Q: The target is a Fic family protein from Enterococcus.

Target sequence: MDIFKEEEVLGGVYLRYGDTSSLTDQIVAVLDKLNQVSWSEISLEETIPLFSDLIAKLWLIHPFREGNTRTIIRFAGLFANAKGFPLNSKFLRDHANYVRKSLVLYCVEEAPEKVIS

Starting minibinder: MDKEFEEIEKEGLEVMDEEDKKIYEKAKKVAKKGGKKSAKKVKKIAKKLMKRILKRNRKASKEGYSKLLSLLFLLYLHLKYLVAEAMIEEKKQ

Modelled complex:
Amino acid sequence: MDIFKEEEVLGGVYLRYGDTSSLTDQIVAVLDKLNQVSWSEISLEETIPLFSDLIAKLWLIHPFREGNTRTIIRFAGLFANAKGFPLNSKFLRDHANYVRKSLVLYCVEEAPEKVIS
Amino acid sequence: MDKEFEEIEKEGLEVMDEEDKKIYEKAKKVAKKGGKKSAKKVKKIAKKLMKRILKRNRKASKEGYSKLLSLLFLLYLHLKYLVAEAMIEEKKQ
Repeated sequence: MDIFKEEEVLGGVYLRYGDTSSLTDQIVAVLDKLNQVSWSEISLEETIPLFSDLIAKLWLIHPFREGNTRTIIRFAGLFANAKGFPLNSKFLRDHANYVRKSLVLYCVEEAPEKVIS
Repeated sequence: MDKEFEEIEKEGLEVMDEEDKKIYEKAKKVAKKGGKKSAKKVKKIAKKLMKRILKRNRKASKEGYSKLLSLLFLLYLHLKYLVAEAMIEEKKQ
């Protein structure tokens, strides 16, 4: 088992990123889900949680040593604009640390098997 | 609390009426309980909150609306953060 990236979430508790097997398959699966949603046909209050969940899943794959959060923010902005619910790229970049902190902790709920104590 | 959390929450409160603030406080209280049940309930409460805010702001400019959507995205992430934080604190005990 490769342990590429571990991050302390709250004193003594860690979130493990990355799995060197099947990274491409994992990325493709999340992208397929993103493209299968009819974003123009759902309400914005449904869009925000669904998009957040899928972006977090994509981020959790964590294929790079550095820049994963910056890359995800750029992707999210481009994708959302293309799908008709434009986000404010400057606003998101100005809060990139907040986005990262939130995504790091998001996985405790969604992927508890990646939490190490 | 992180200064960035305070800034996002402050901006969020500026787009909330008094009933929205009550809904937001309820969401935070539920989130801080932690657990899978709380996560589902927080998502439901957050959708209610966001629906109210979006409906009230339908006349915003394009740029104002894109900032509003981004702010709501960050507020939703904030609530998820609170759930995760509570769950992590539970595991440390």

All structures and effects on binding here are computed, and none is measured.

The first design changes the binder by E11Q/K47A/S66E/S70W. E11 touches target F91, K47 forms a salt bridge with target E46, and S66 and S70 lie against target N88, with S70 hydrogen-bonding to its backbone. What happens?

A: It ranks far worse, and no reliable complex emerges. Tryptophan may be too large for the space at 70, but the four mutations cannot be judged separately.

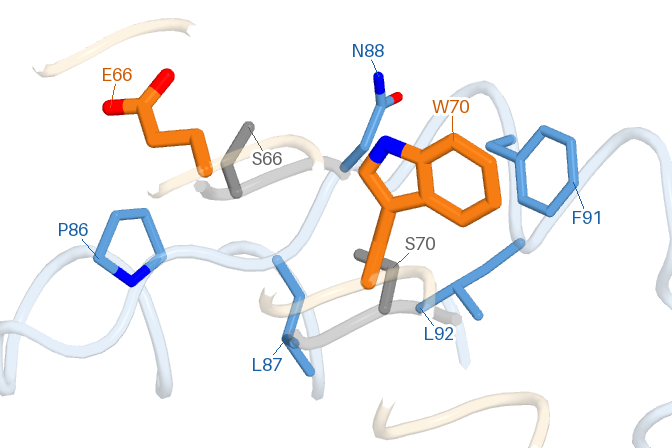
Binder S70W and S66E near target L87, N88, F91 and L92, with old side chains gray, new ones orange and target residues blue. These views use one predicted model apiece and draw its polar contacts as dashes; the text follows the consensus of the predictions, so the two can differ.

Q: Back on the starting binder, what about E4D/E11Q/K47F/L69I? E4 contacts target N97 and Y98, and L69 rests on target F85.

A: The modelled interaction gets much weaker. F47 lies against target E45 and E46 but cannot form the salt bridge, and I69 shifts to target L44 and P86. Either change could be costly, while D4 and Q11 stay near their old partners.

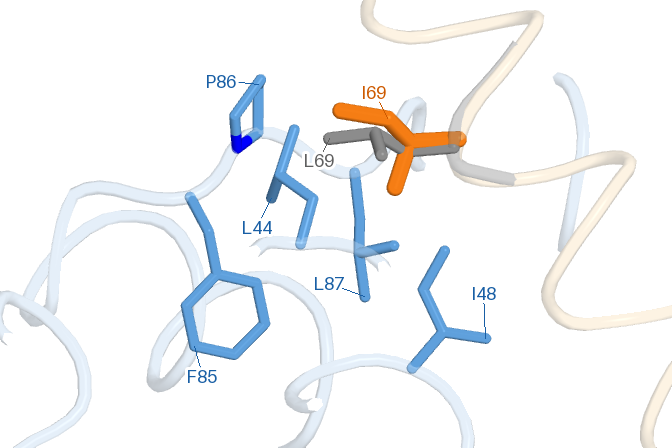
Binder L69I beside target L44, F85 and P86.

Q: Next is E11Y/N57H/L74I/V83I. L74, in helix 4, sits among target F91, L92, H95 and Y98, while N57 and V83 have no lasting target contact.

A: This ranks better and becomes the best design so far. I74 trades target H95 for V99, Y11 lies on target F91, H57 stays clear and I83 only grazes target E109. Isoleucine and tyrosine plausibly suit this hydrophobic, aromatic patch, though neither is tested alone.

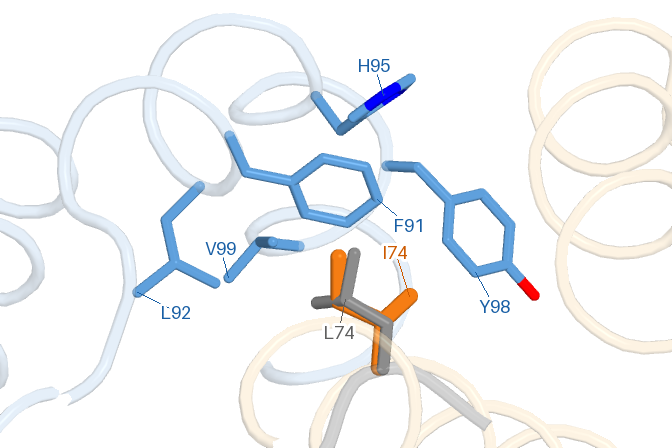
Binder L74I among target F91, L92, H95, Y98 and V99.

Q: Building on that, what does Y76V/H78L do? Y76 covers target P49 and S52, and H78 hydrogen-bonds to target Y98.

A: It ranks far worse, with no dependable docking arrangement, and is dropped. Losing two rings that can both pack and hydrogen-bond may remove too much support.

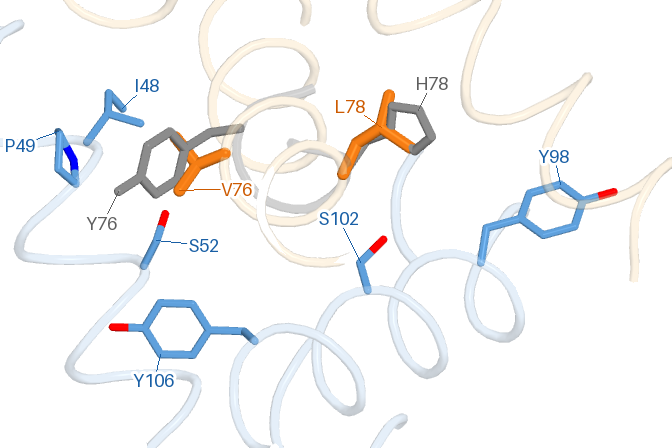
Binder Y76V and H78L near target P49, S52 and Y98.

Q: And F5V/L77M? F5 lies against target Y98, and L77 against target S102, L103 and Y106.

A: The pair is predicted to weaken binding greatly. V5 still reaches target Y98, while M77 keeps S102 and L103 but loses Y106. Valine offers less surface than a ring, and flexible methionine may fit less snugly than leucine.

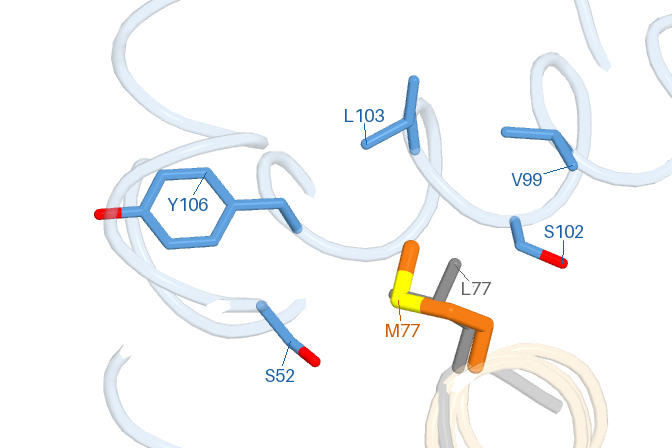
Binder L77M beside target S102, L103 and Y106.

Q: How does G12L/Y81S fare? G12 makes no regular target contact, and Y81 touches target K101, S102 and L105.

A: The modelled interaction gets stronger, so both mutations carry forward. S81 keeps target S102 and L105, and binder E85 now reaches L105 too. A smaller residue may let helix 4 settle closer. L12 stays off the target but could steady helix 1, since leucine favors helices more than glycine does.

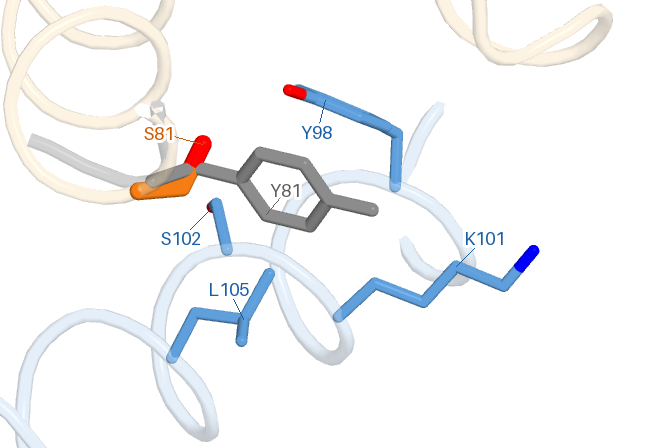
Binder Y81S beside target K101, S102 and L105.

Q: What about L54F/K67T? L54, in helix 3, contacts target L44 and E45, and K67 lies along target F91.

A: It ranks far below the best design so far. F54 adds target I48, T67 leaves F91 to hydrogen-bond with target N88, and binder K47 loses its salt bridge. The larger ring may push helix 3 out of place.

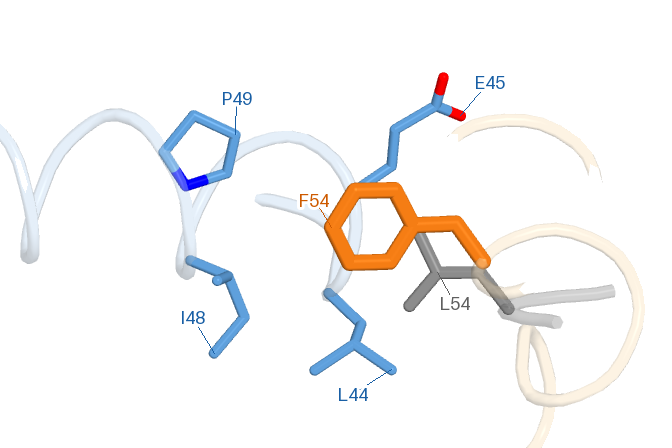
Binder L54F near target L44, E45 and I48, with the old binder laid onto the new pose.

Q: The next design is K67V/L72V, where L72 touches target I48. What is the result?

A: The ranking is about level, and the pair is not kept. V67 contacts target N88 and F91, so lysine's charge seems dispensable here. V72 scarcely reaches target I48, but binder F73 and Y76 pick up that contact, perhaps compensating.

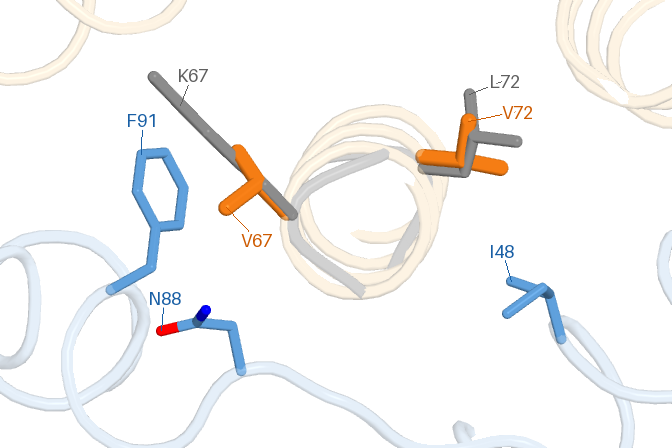
Binder K67V and L72V near target I48, N88 and F91.

Q: How about F73I/M87A? F73 rests on target S52 and L92, and M87 on target E109.

A: That is predicted to weaken binding. I73 moves to target I48, F51 and L87, A87 nearly loses target E109, and the binder K47 salt bridge disappears. Isoleucine's shape or alanine's shorter reach could be responsible.

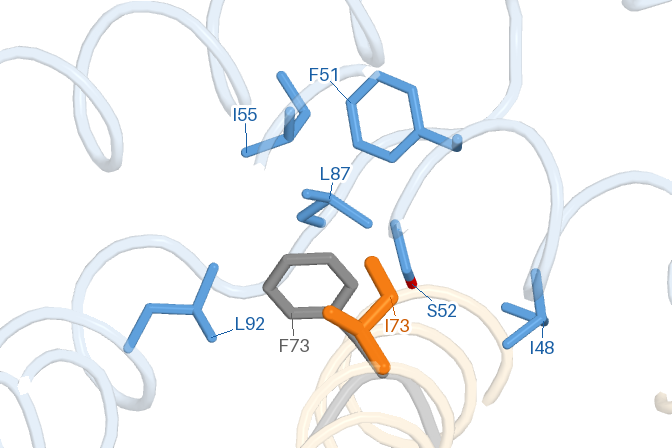
Binder F73I among target I48, F51, S52, L87 and L92.

Q: And A46L/F73L? Binder A46 has no persistent contact with the target.

A: It ranks better and is the new best design so far. L73 contacts target F51, while binder K43 gains a salt bridge and Y76 a hydrogen bond, both with target D53. Leucine may seat the helices better than phenylalanine does, although L46, still away from the target, could contribute through the fold.

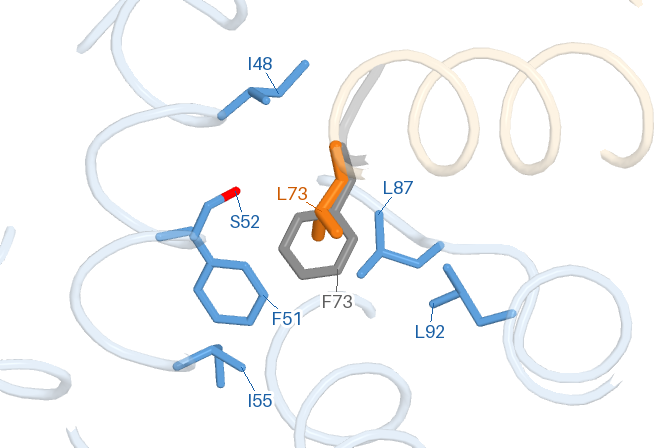
Binder F73L among target F51, S52 and L92.

Q: From there, what does S66K/S70T/L73F/S81Y do? S66 and S70 hydrogen-bond to target N88, L73 touches target F51, and S81 touches target S102 and L105.

A: The modelled interaction gets weaker. K66 loses the bonds to target N88, whereas T70 keeps serine's contacts. F73 and Y81 return to their earlier partners, and binder E85 leaves target L105. The lost bonds and restored bulk are both plausible causes.

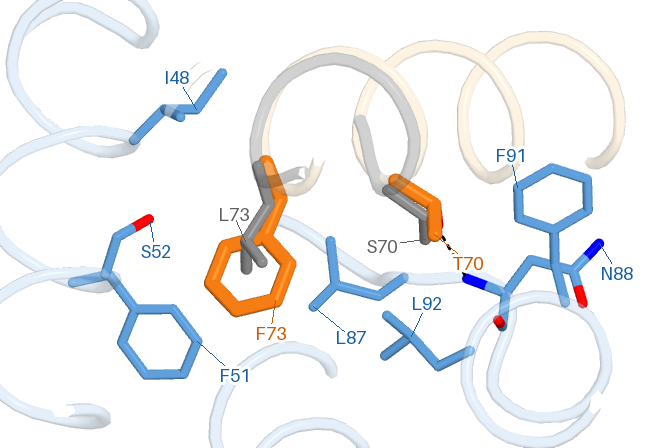
Binder S70T and L73F near target F51, S52, N88, F91 and L92.

Q: Next is E4W/F5Y/I8V/L69A. E4, F5 and I8 surround target Y98, with E4 also bonding to N97 and I8 touching H95. L69 rests on target F85. How does it rank?

A: Far worse. W4 loses the hydrogen bond, Y5 leaves the target, V8 loses target H95, and A69 touches target P86 instead of F85. Helix 1 probably holds less well, and alanine may be too short at 69.

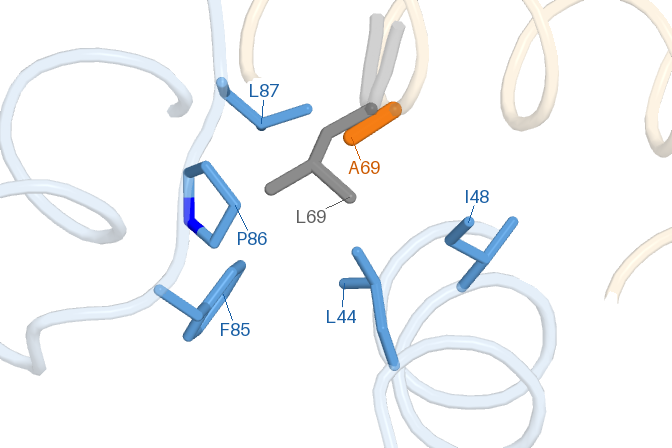
Binder L69A near target F85 and P86.

Q: What about M1R/E63M/L77N/E85G? M1 brushes target Y98 and K101, E63 hydrogen-bonds to target N88, L77 touches target L103, and E85 touches target L105.

A: These are predicted to weaken binding. R1, M63 and G85 make no lasting target contact, and N77 hydrogen-bonds to target S52. That bond probably fails to repay the lost packing and the lost bonds from binder 63 and 66 to target N88.

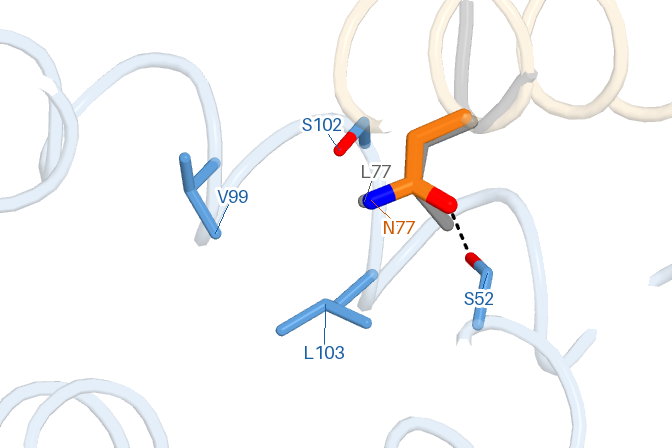
Binder L77N near target S52 and L103.

Q: And L77E/A84E, with L77 on target L103 and A84 on target L105?

A: The modelled interaction gets far weaker. E77 hydrogen-bonds to target S102 but leaves L103, and E84 lands close to target E109. Placing charge at a hydrophobic site and bringing two acids together are both likely penalties.

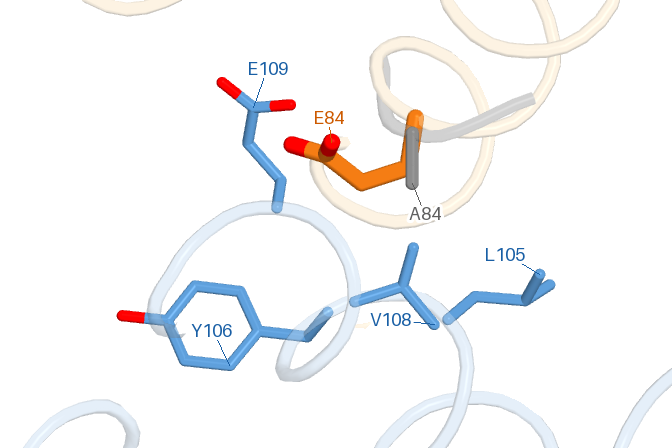
Binder A84E beside target L105, Y106 and E109.

Q: How does E4V/S66V/L69Y/L72W fare? E4 and S66 hydrogen-bond to target N97 and N88 respectively, while L69 and L72 touch target F85 and I48.

A: It ranks far worse, without a trustworthy pose. The valines cannot make side-chain hydrogen bonds, and two large rings may crowd the interface, but there are no contacts to check this against.

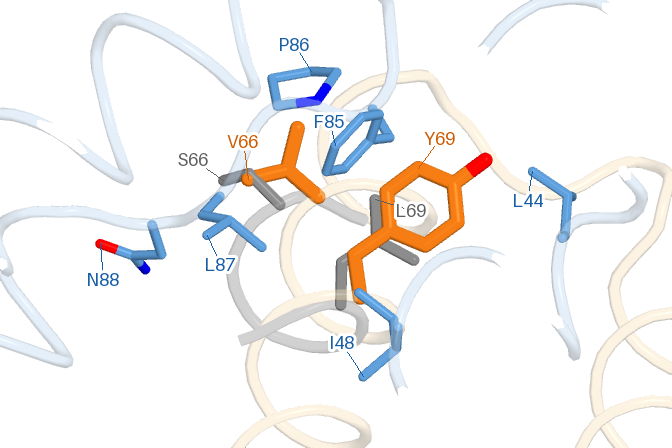
Binder L69Y and S66V near target F85, L87 and N88.

Q: What about M1K/Y76L/S81Y/A84F? M1 skims the target, Y76 contacts target P49, S52 and D53, and S81 and A84 lie on target L105.

A: Predicted binding falls sharply. K1 makes no steady contact, L76 keeps only target P49, and binder K43 loses its salt bridge to target D53. Y81 touches target L105 and F84 reaches target L10, L105 and V108, so their bulk may lift helix 4.

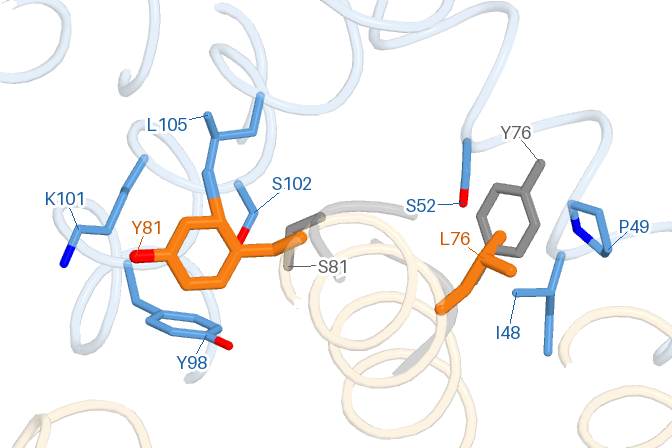
Binder Y76L and S81Y near target P49, S52, S102 and L105.

Q: And Y11E/K80M? Y11 lies on target F91, while K80 lies on target Y106 and forms salt bridges with E109 and E110.

A: The ranking hardly moves, and the pair is not adopted. E11 only brushes target F91, and M80 rests on target Y106 and E110. Binder K43 switches its salt bridge from target D53 to E110, which may offset the loss.

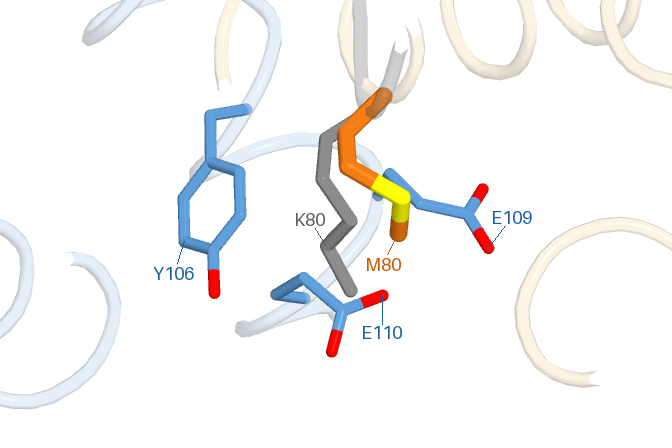
Binder K80M beside target Y106, E109 and E110.

Q: Which design is best overall?

A: The one carrying E11Y/G12L/A46L/N57H/L74I/F73L/Y81S/V83I, which ranks far better than the start and has a confidently predicted interface.

Final sequence: MDKEFEEIEKYLLEVMDEEDKKIYEKAKKVAKKGGKKSAKKVKKILKKLMKRILKRHRKASKEGYSKLLSLLLILYLHLKSLIAEAMIEEKKQ

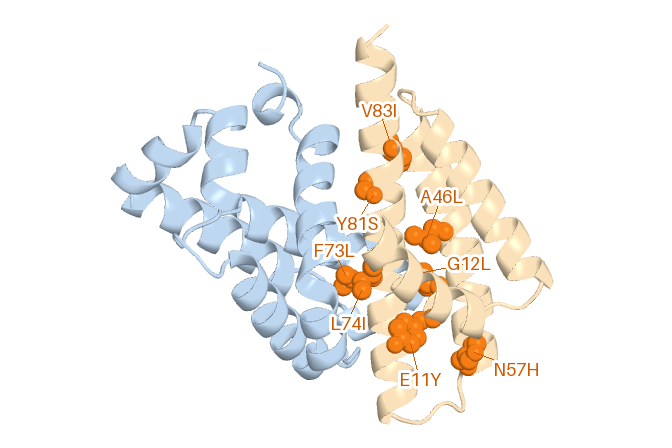
The whole final complex, with the target pale blue, the binder pale orange and side chains that differ from the start as orange spheres.

Q: What does this target want from a binder?

A: Since mutations always come in groups, each preference is an inference. Along helix 4, the predictions favor medium-sized hydrophobic residues: L69 on target F85, L73 on target F51, I74 among target F91, L92, Y98 and V99, and L77 on target L103. They favor small residues at binder 81 and 84, facing target L105.

The favored polar contacts are binder S66 and S70 with target N88, Y76 with target D53, H78 with target Y98, and K47 with target E46. In helix 1, E4, F5 and I8 are best kept around target Y98. Binder 11, 67 and 80 appear more tolerant.

The predictions discourage large rings at binder 54, 69, 70, 72, 81 and 84, polar residues at 77, an acid near target E109, and smaller aliphatic replacements for Y76.